Designing a minibinder for large ribosomal subunit protein mL53

The binder covers a largely nonpolar surface on mL53, a large ribosomal subunit protein from Dothideomycetes. A helix lies next to strands, with loops rich in proline at either side and several arginines around the edge.

Target sequence: MLTKYITTVTTSFSPFNPRSGKTARTFLAMLPPNARADGMTIDVKLLPRAQMNLPATLGLKFKDGKELKLDLEKLKIREIQNEVDRHSRTLKRKEDLTGN

Starting minibinder, 87 residues: GKDEREALKTMKQIIALIEELQKDPESKRIQRKIKRKVREMALIGKKGSRSVLNMVKLYALTILIILYLINPGLAIEVKNIVIAILG

A model of the two together, with the target as the first chain:
């Protein structure tokens, strides 16, 4: 998964619910450990136990300002990777051609 | 049961510490508190039933994923604590 062009990761999920947070946890685990040092903003809200039945959320913001709200109830981790890579590759191609 | 409630209570305390750590990732005071509470939680899992152990493993996985994003050095230390106890 190409993460160079992601500027912000915003997610909420319950650590007390093994099902609803699985995709969000997996996505976070795929981020490079240097992501924050390299300037990525990562905002994880751990839902309290009283809210353990709320659906997990995942929002991404890219360097060009594009925002993705990914539906963790409908998308599997592979599909999320594909959505990220589709936009990241577009930004990479633009960067390679223009030097920006 | 009692062990499940203790694991839950400890996890809530770790979550609060993680939220504080996000505001000050280099705080040694917060890092020490997190390590102490993770050790406490892992011991509950080691001595608990299979259900409690699975619960603690889920909590530990979540903690490690988040800590790697905040402070990778701390995450390595916490991973070593979990492995030493739950092996």
């Amino acid at each position: 998964m190409l993460t160079k062009y992601i500027t912000t990761v915003t997610t909420s999920f319950s650590p007390f619910n093994p099902r609803s947070g699985k995709t969000a946890r997996t996505f976070l685990a795929m981020l490079p450990p240097n992501a924050r040092a390299d300037g990525m903003t990562i905002d994880v809200k751990l839902l309290p136990r009283a809210q353990m039945n709320l659906p997990a959320t995942l929002g991404l913001k890219f360097k060009d300002g594009k925002e993705l709200k990914l539906d963790l109830e409908k998308l599997k981790i592979r599909e999320i990777q594909n959505e990220v890579d589709r936009h990241s590759r577009t930004l990479k191609r633009k960067e390679d051609l223009t030097g920006n | 049961g009692k062990d499940e409630r203790e694991a839950l209570k400890t996890m809530k305390q770790i979550i609060a510490l993680i939220e504080e750590l996000q505001k000050d990732p280099e705080s040694k005071r917060i890092q020490r508190k997190i390590k102490r509470k993770v050790r406490e939680m892992a011991l509950i899992g080691k001595k608990g039933s299979r259900s409690v152990l699975n619960m603690v493993k889920l909590y530990a996985l979540t903690i490690l994923i988040i800590l790697y994003l905040i402070n990778p050095g701390l995450a390595i230390e916490v991973k070593n604590i979990v492995i030493a106890i739950l092996g």

All structures and binding changes here are computed from modelled interfaces, not measured.

At the start, binder helix 1 sets Leu8, Met11 and Ile15 around target Phe16, joined by Tyr59 from helix 3. Further along helix 3, binder Thr62, Ile65, Ile66 and Leu69 cover the target's helix and strands. Mutations are always in the binder, and each design is made from and compared with the best design so far.

1. Leu8→Phe + Ile65→Val scores below the starting design. Binder Leu8 normally rests against target Phe16 and Arg49, and binder Ile65 against target Arg25, Leu28 and Ala29. The variant cannot be placed reliably, so its contacts are unknown. Extra bulk at position 8 or lost surface at 65 could be responsible, but the pair cannot be separated.

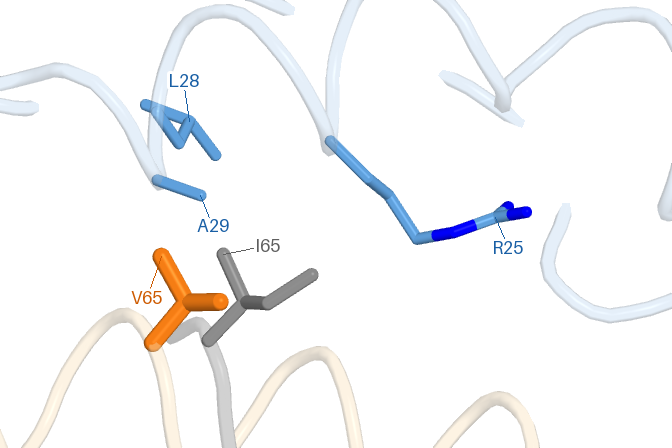
Ile65→Val, with the old side chain in gray, the new one in orange, and target Arg25, Leu28 and Ala29 in blue. Each close-up shows one of several predicted models, with close polar atoms joined by dashes; the description keeps to bonds found in a majority of the models.

2. Leu58→Ile gives a predicted loss. This helix 3 leucine contacts target Pro18, and no dependable arrangement emerges for the isoleucine variant. The two side chains are equally large, so moving the branch closer to the backbone may spoil the fit.

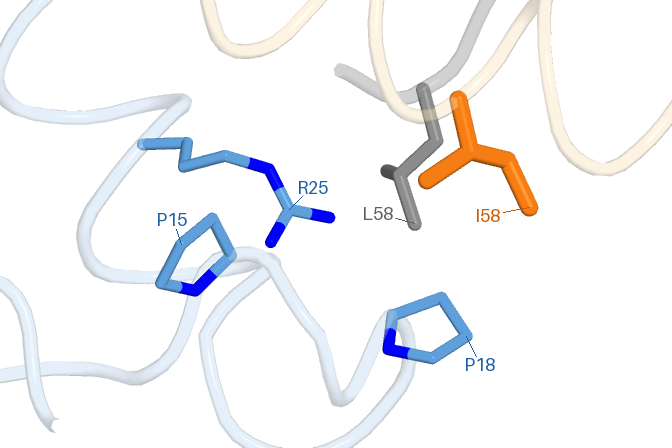
Leu58→Ile beside target Pro15, Pro18 and Arg25.

3. Lys12→Gly is computed to be favorable. The helix 1 lysine only grazes target Phe16 and Arg49, and glycine keeps just the faint Phe16 contact. Elsewhere, binder Glu19 gains a hydrogen bond to the backbone of target Leu46, and the backbone of binder Leu69 gains one to target Arg36. Removing a long, positive side chain near an arginine may let the binder settle better. Gly12 is carried forward.

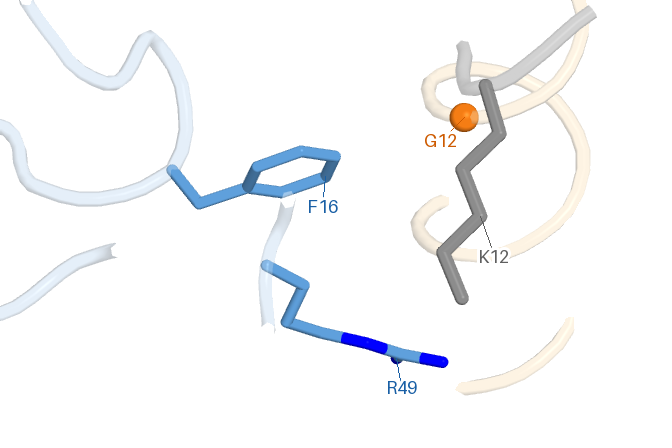
Lys12→Gly near target Phe16 and Arg49.

4. Ile66→Gln is predicted to bind much more weakly. From helix 3, the isoleucine lies against Val44 and Leu46 on a target strand. The glutamine variant has no trustworthy placement, but a likely cost is burying an amide against side chains that cannot hydrogen bond to it.

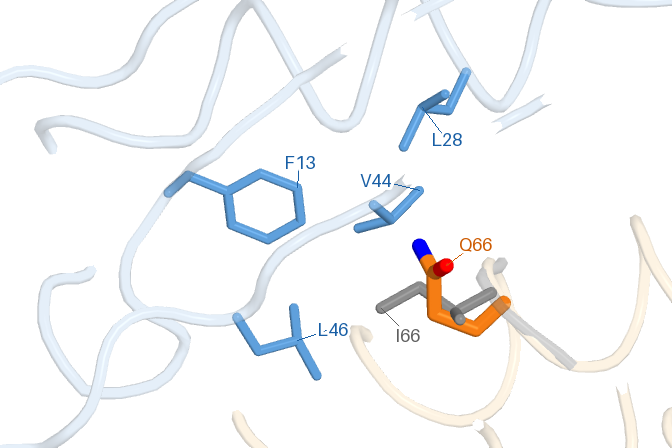
Ile66→Gln among target Phe13, Leu28, Val44 and Leu46.

5. For Ile65→Lys, the predicted effect is strongly negative. In the best design so far, the isoleucine covers Leu28 and Ala29 of the target helix. Where lysine would sit is uncertain, though its charge seems poorly suited to a nonpolar patch with target Arg25 close by.

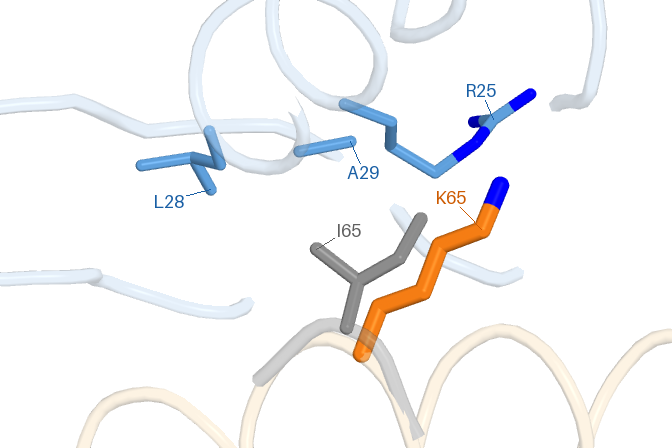
Ile65→Lys with target Arg25, Leu28 and Ala29.

6. Leu69→Ala is computed to be unfavorable. Leucine reaches target Leu28, Leu31 and Ile42, whereas alanine reaches only Ile42. The backbone hydrogen bond to target Arg36 passes to binder Ile70, binder Thr62 shifts from target Phe13 to Pro15, and binder Ile66 picks up Phe13. These adjustments apparently fail to replace the leucine's hydrophobic bulk.

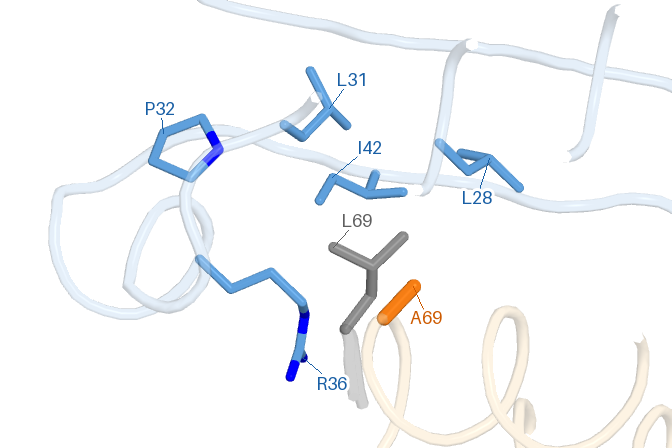
Leu69→Ala amid target Leu28, Leu31, Pro32, Arg36 and Ile42.

7. Glu19→Leu brings a large predicted loss. The helix 1 glutamate hydrogen bonds to the backbone of target Leu46, which a leucine side chain cannot do. Leucine may be a poor neighbor for that polar strand edge, although the modelled complex is too uncertain to confirm it.

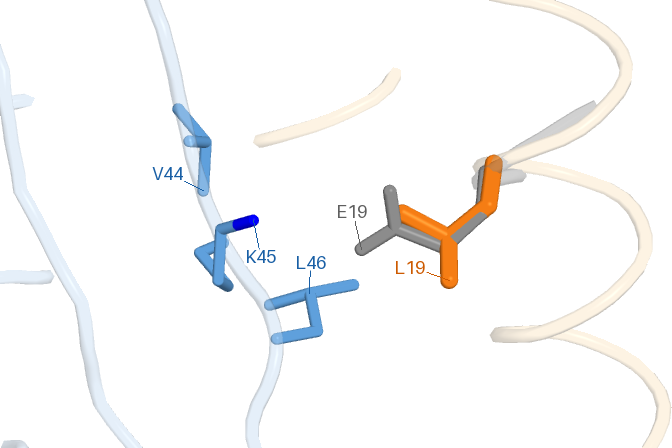
Glu19→Leu, laid onto the earlier design's pose, beside target Val44, Lys45 and Leu46.

8. Tyr68→Arg + Ile70→Val scores far above the best design so far. On helix 3, tyrosine merely brushes target Pro33. Arginine lies along target Ala29 and Pro33 and hydrogen bonds to the backbone of Leu28, Ala29 and Leu31. Carbonyls exposed at the end of a helix are natural partners for its positive guanidinium group. Binder position 70 stays in marginal contact with target Arg36, while binder Leu69 loses its backbone bond to that residue. Arginine looks the likelier contributor, but this design alone cannot establish that. Both mutations are kept.

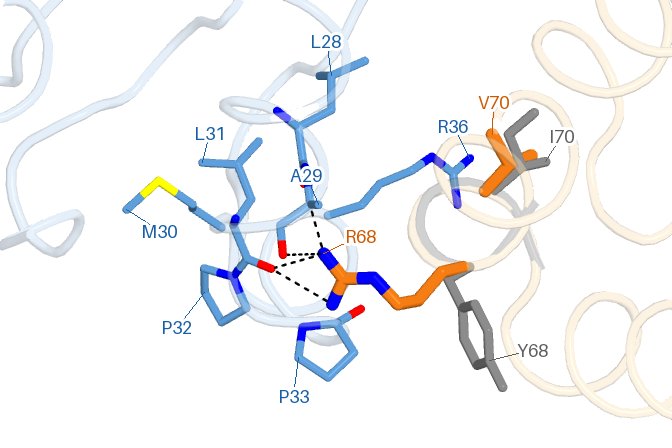
Tyr68→Arg + Ile70→Val with target Leu28 through Pro33 and Arg36.

9. Ile66→Val yields a predicted gain. Valine still meets target Val44 and Leu46, and binder Thr62 adds a contact with target Pro15, so the smaller hydrophobic group may seat the helix more comfortably. Binder Glu19 loses its bond to target Leu46, suggesting that this bond alone does not explain design 7. Val66 is retained.

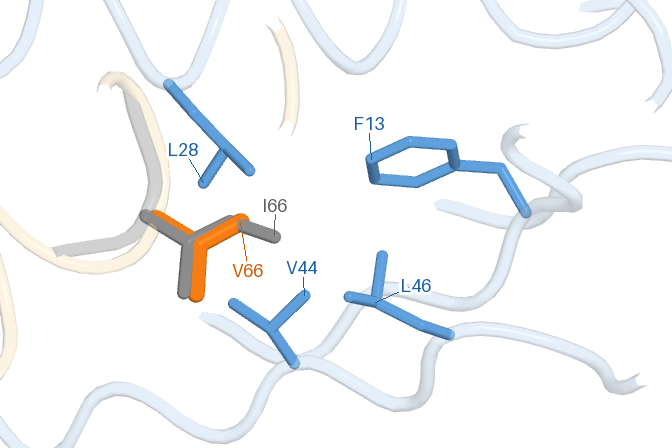
Ile66→Val among target Phe13, Leu28, Val44 and Leu46.

10. With Leu69→Gln + Val70→Asp, the binder is predicted to bind more weakly. Glutamine keeps target Ile42 and hydrogen bonds to the backbone of target Pro32, but gives up the leucine's contacts with Leu28, Leu31 and Arg36. Aspartate forms a salt bridge with target Arg36, and binder Val66 loses target Val44. The new polar interactions probably do not repay the lost nonpolar packing, though neither mutation is tested alone.

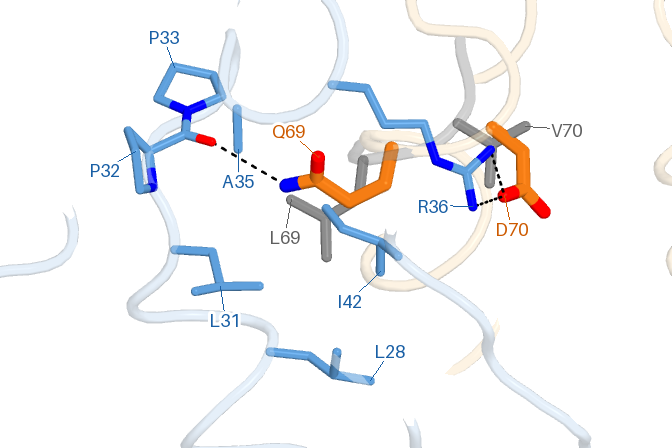
Leu69→Gln + Val70→Asp near target Leu28, Leu31, Pro32, Arg36 and Ile42.

11. Gly12→Lys has a negative predicted effect. The restored lysine again makes only glancing contact with target Phe16 and Arg49, while binder Val66 comes away from target Val44 and Leu46. This agrees with design 3 and suggests that lysine here disturbs how the rest of the binder sits.

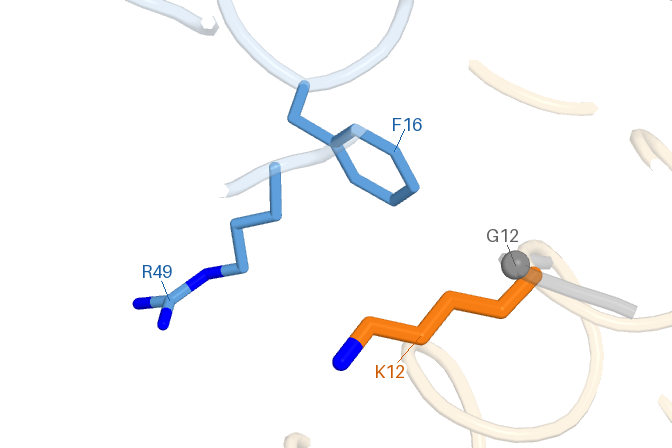
Gly12→Lys near target Phe16 and Arg49.

12. Gln22→Val + Tyr59→Gln is computed to be highly unfavorable. Binder Gln22, on helix 1, rests on target Val44 and hydrogen bonds to its backbone. Valine does neither and only skims target Arg36. At binder position 59, tyrosine's packing against target Phe16 becomes faint contact with Pro15 and Phe16. Binder Ile15, Thr62 and Val66 also lose target Pro15, Arg25 and Val44, respectively. Either mutation could drive this widespread loosening.

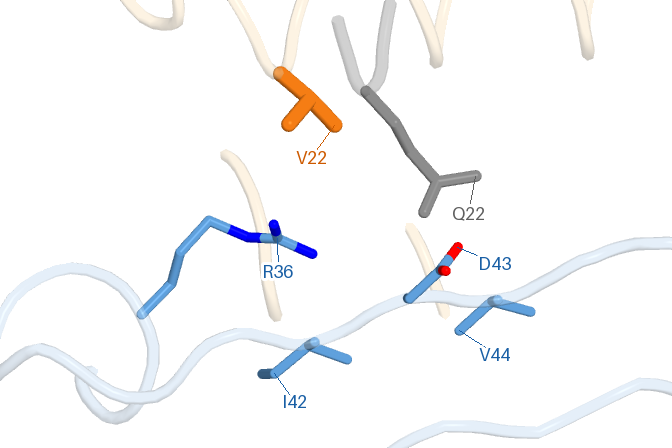
Gln22→Val beside target Arg36, Ile42, Asp43 and Val44.

13. Val70→Ile scores about level with the best design so far. Valine hardly meets target Arg36, whereas isoleucine hydrogen bonds to it through the binder backbone, with no evident benefit. This points to Arg68 as the main source of the gain in design 8. Val70 stays.

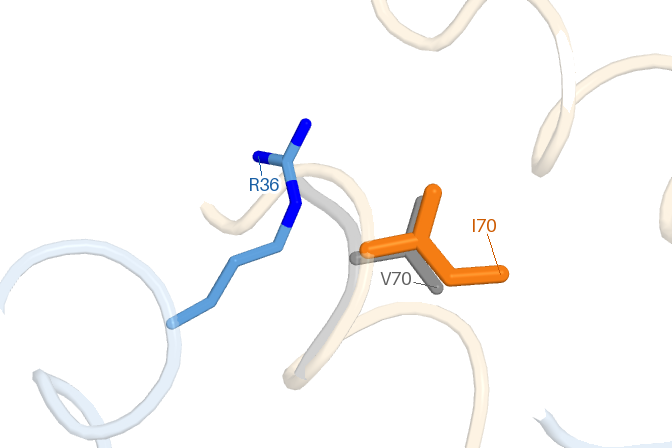
Val70→Ile next to target Arg36.

14. Arg68→Tyr produces a predicted loss. The hydrogen bonds to the backbone of target Leu28, Ala29 and Leu31 disappear, leaving a light touch on Pro33. This reversal isolates position 68 and supports the idea that arginine's reach and hydrogen bond donors suit the site better than an aromatic ring.

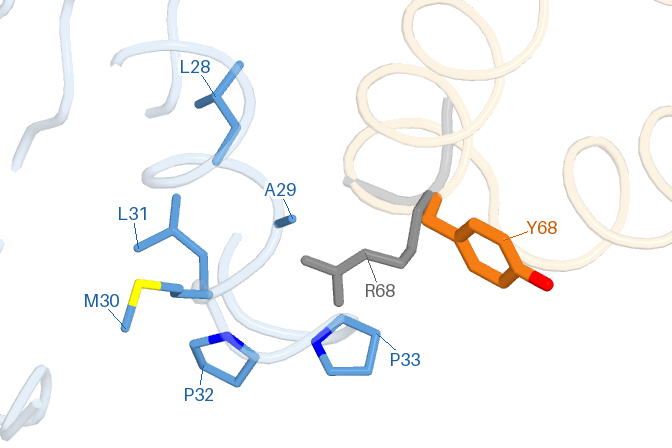
Arg68→Tyr along target Leu28 through Pro33.

15. Ile15→Leu scores far below the best design so far. Both side chains sit against target Pro15, Phe16 and Leu46, so the contacts do not explain the result. Leucine's different branching might fit awkwardly in a tight space, but that is conjecture.

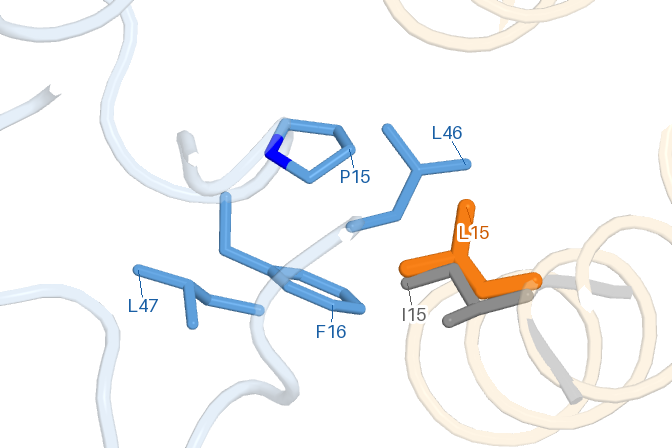
Ile15→Leu with target Pro15, Phe16, Leu46 and Leu47.

16. Arg68→Glu is predicted to bind more weakly. Glutamate still lies against target Pro33, but loses the packing on Ala29 and the hydrogen bonds to the target backbone. A carboxylate cannot donate to carbonyl oxygens, so being long and charged appears insufficient here.

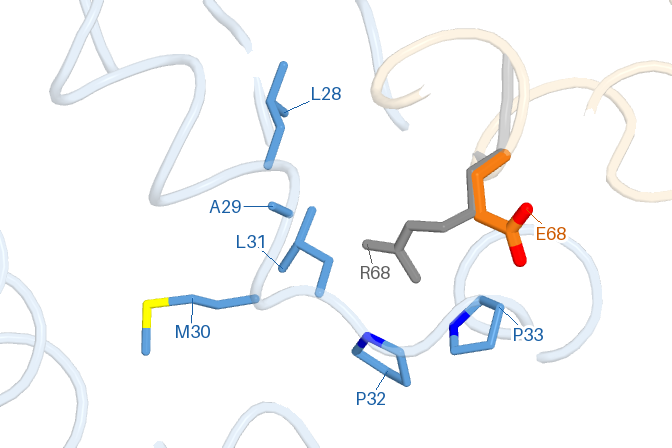
Arg68→Glu along target Leu28 through Pro33.

17. The predicted effect of Ile65→Tyr is strongly negative. Tyrosine maintains contact with target Arg25 and Ala29 but loses Leu28. Its ring is probably too large to nestle against the target helix as isoleucine does.

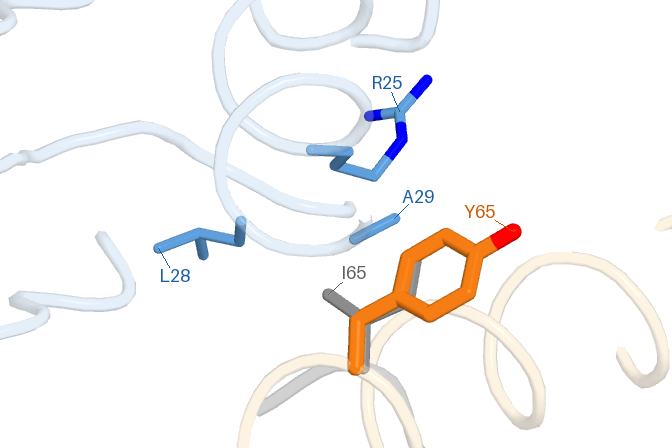
Ile65→Tyr with target Arg25, Leu28 and Ala29.

18. Ile15→Ala + Ile63→Val is predicted to bind more tightly. Alanine gives up target Pro15 and Phe16 and scarcely reaches Leu46, while position 63, on helix 3, has no consistent target contact before or after. Elsewhere, binder Glu4 gains a salt bridge with target Arg49, binder Met55 meets target Phe16, and binder Tyr59 adds target Pro15. Binder Met11, Leu58 and Val66 lose target Pro15, Pro18 and Leu46, respectively. Smaller side chains may allow a better overall seating, but neither mutation can take sole credit. Both are carried forward.

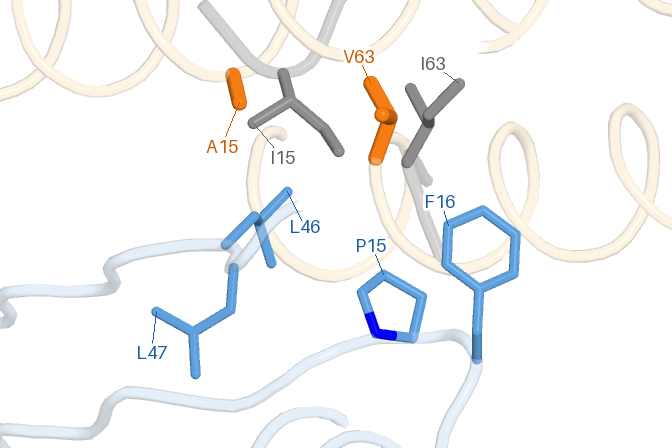
Ile15→Ala + Ile63→Val with target Pro15, Phe16, Leu46 and Leu47.

19. Ile65→Thr is computed to be roughly neutral. Threonine preserves the contacts with target Arg25, Leu28 and Ala29, and binder Leu61 now also meets Arg25. Like isoleucine, threonine branches next to the backbone, so compact shape may matter more here than being wholly nonpolar. Ile65 remains.

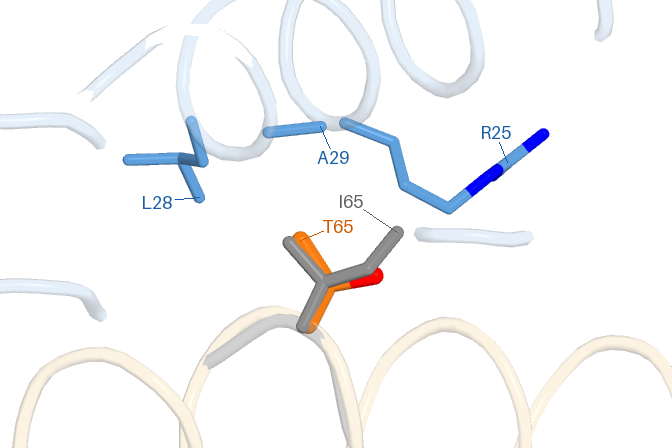
Ile65→Thr with target Arg25, Leu28 and Ala29.

The best overall is design 18, which scores far above the start and carries Lys12→Gly + Ile15→Ala + Ile63→Val + Ile66→Val + Tyr68→Arg + Ile70→Val.

Final sequence: GKDEREALKTMGQIAALIEELQKDPESKRIQRKIKRKVREMALIGKKGSRSVLNMVKLYALTVLIVLRLVNPGLAIEVKNIVIAILG

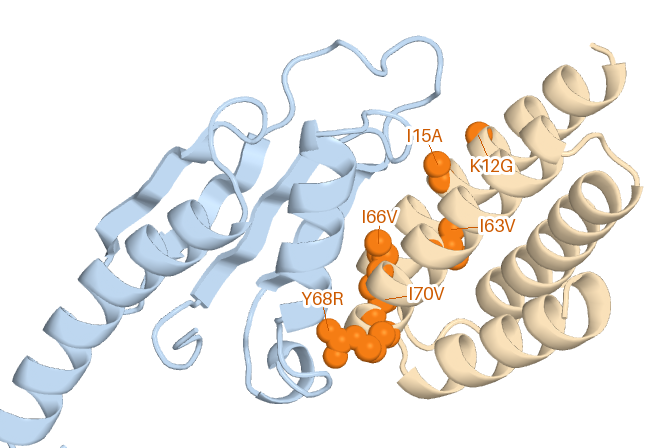
The final complex, with the target in pale blue, the binder in pale orange, and side chains that differ from the start as orange spheres.

Against this target, the predictions favor a closely fitted, mostly nonpolar face on binder helix 3. That means leucine at 69 to span target Leu28, Leu31 and Ile42, valine at 66 against target Val44, and a compact isoleucine or threonine at 65 on the target helix. Beside that face, they favor arginine at 68, donating hydrogen bonds to the target backbone. Binder position 70 accepts valine or isoleucine.

The favored design also surrounds target Phe16 with binder Leu8, Met11, Met55 and Tyr59, pairs binder Glu4 with target Arg49, and keeps polar Glu19 and Gln22 on the binder near the target strand. Glycine is preferred to lysine at binder position 12, and alanine at 15 scores well, at least alongside Val63.

In the binder, the predictions argue against lysine or tyrosine at 65, glutamine at 66, alanine at 69, tyrosine or glutamate at 68, and leucine at 19. They also caution against trading nonpolar packing for polar contacts at 69 and 70, and against treating leucine and isoleucine as interchangeable at 15 or 58.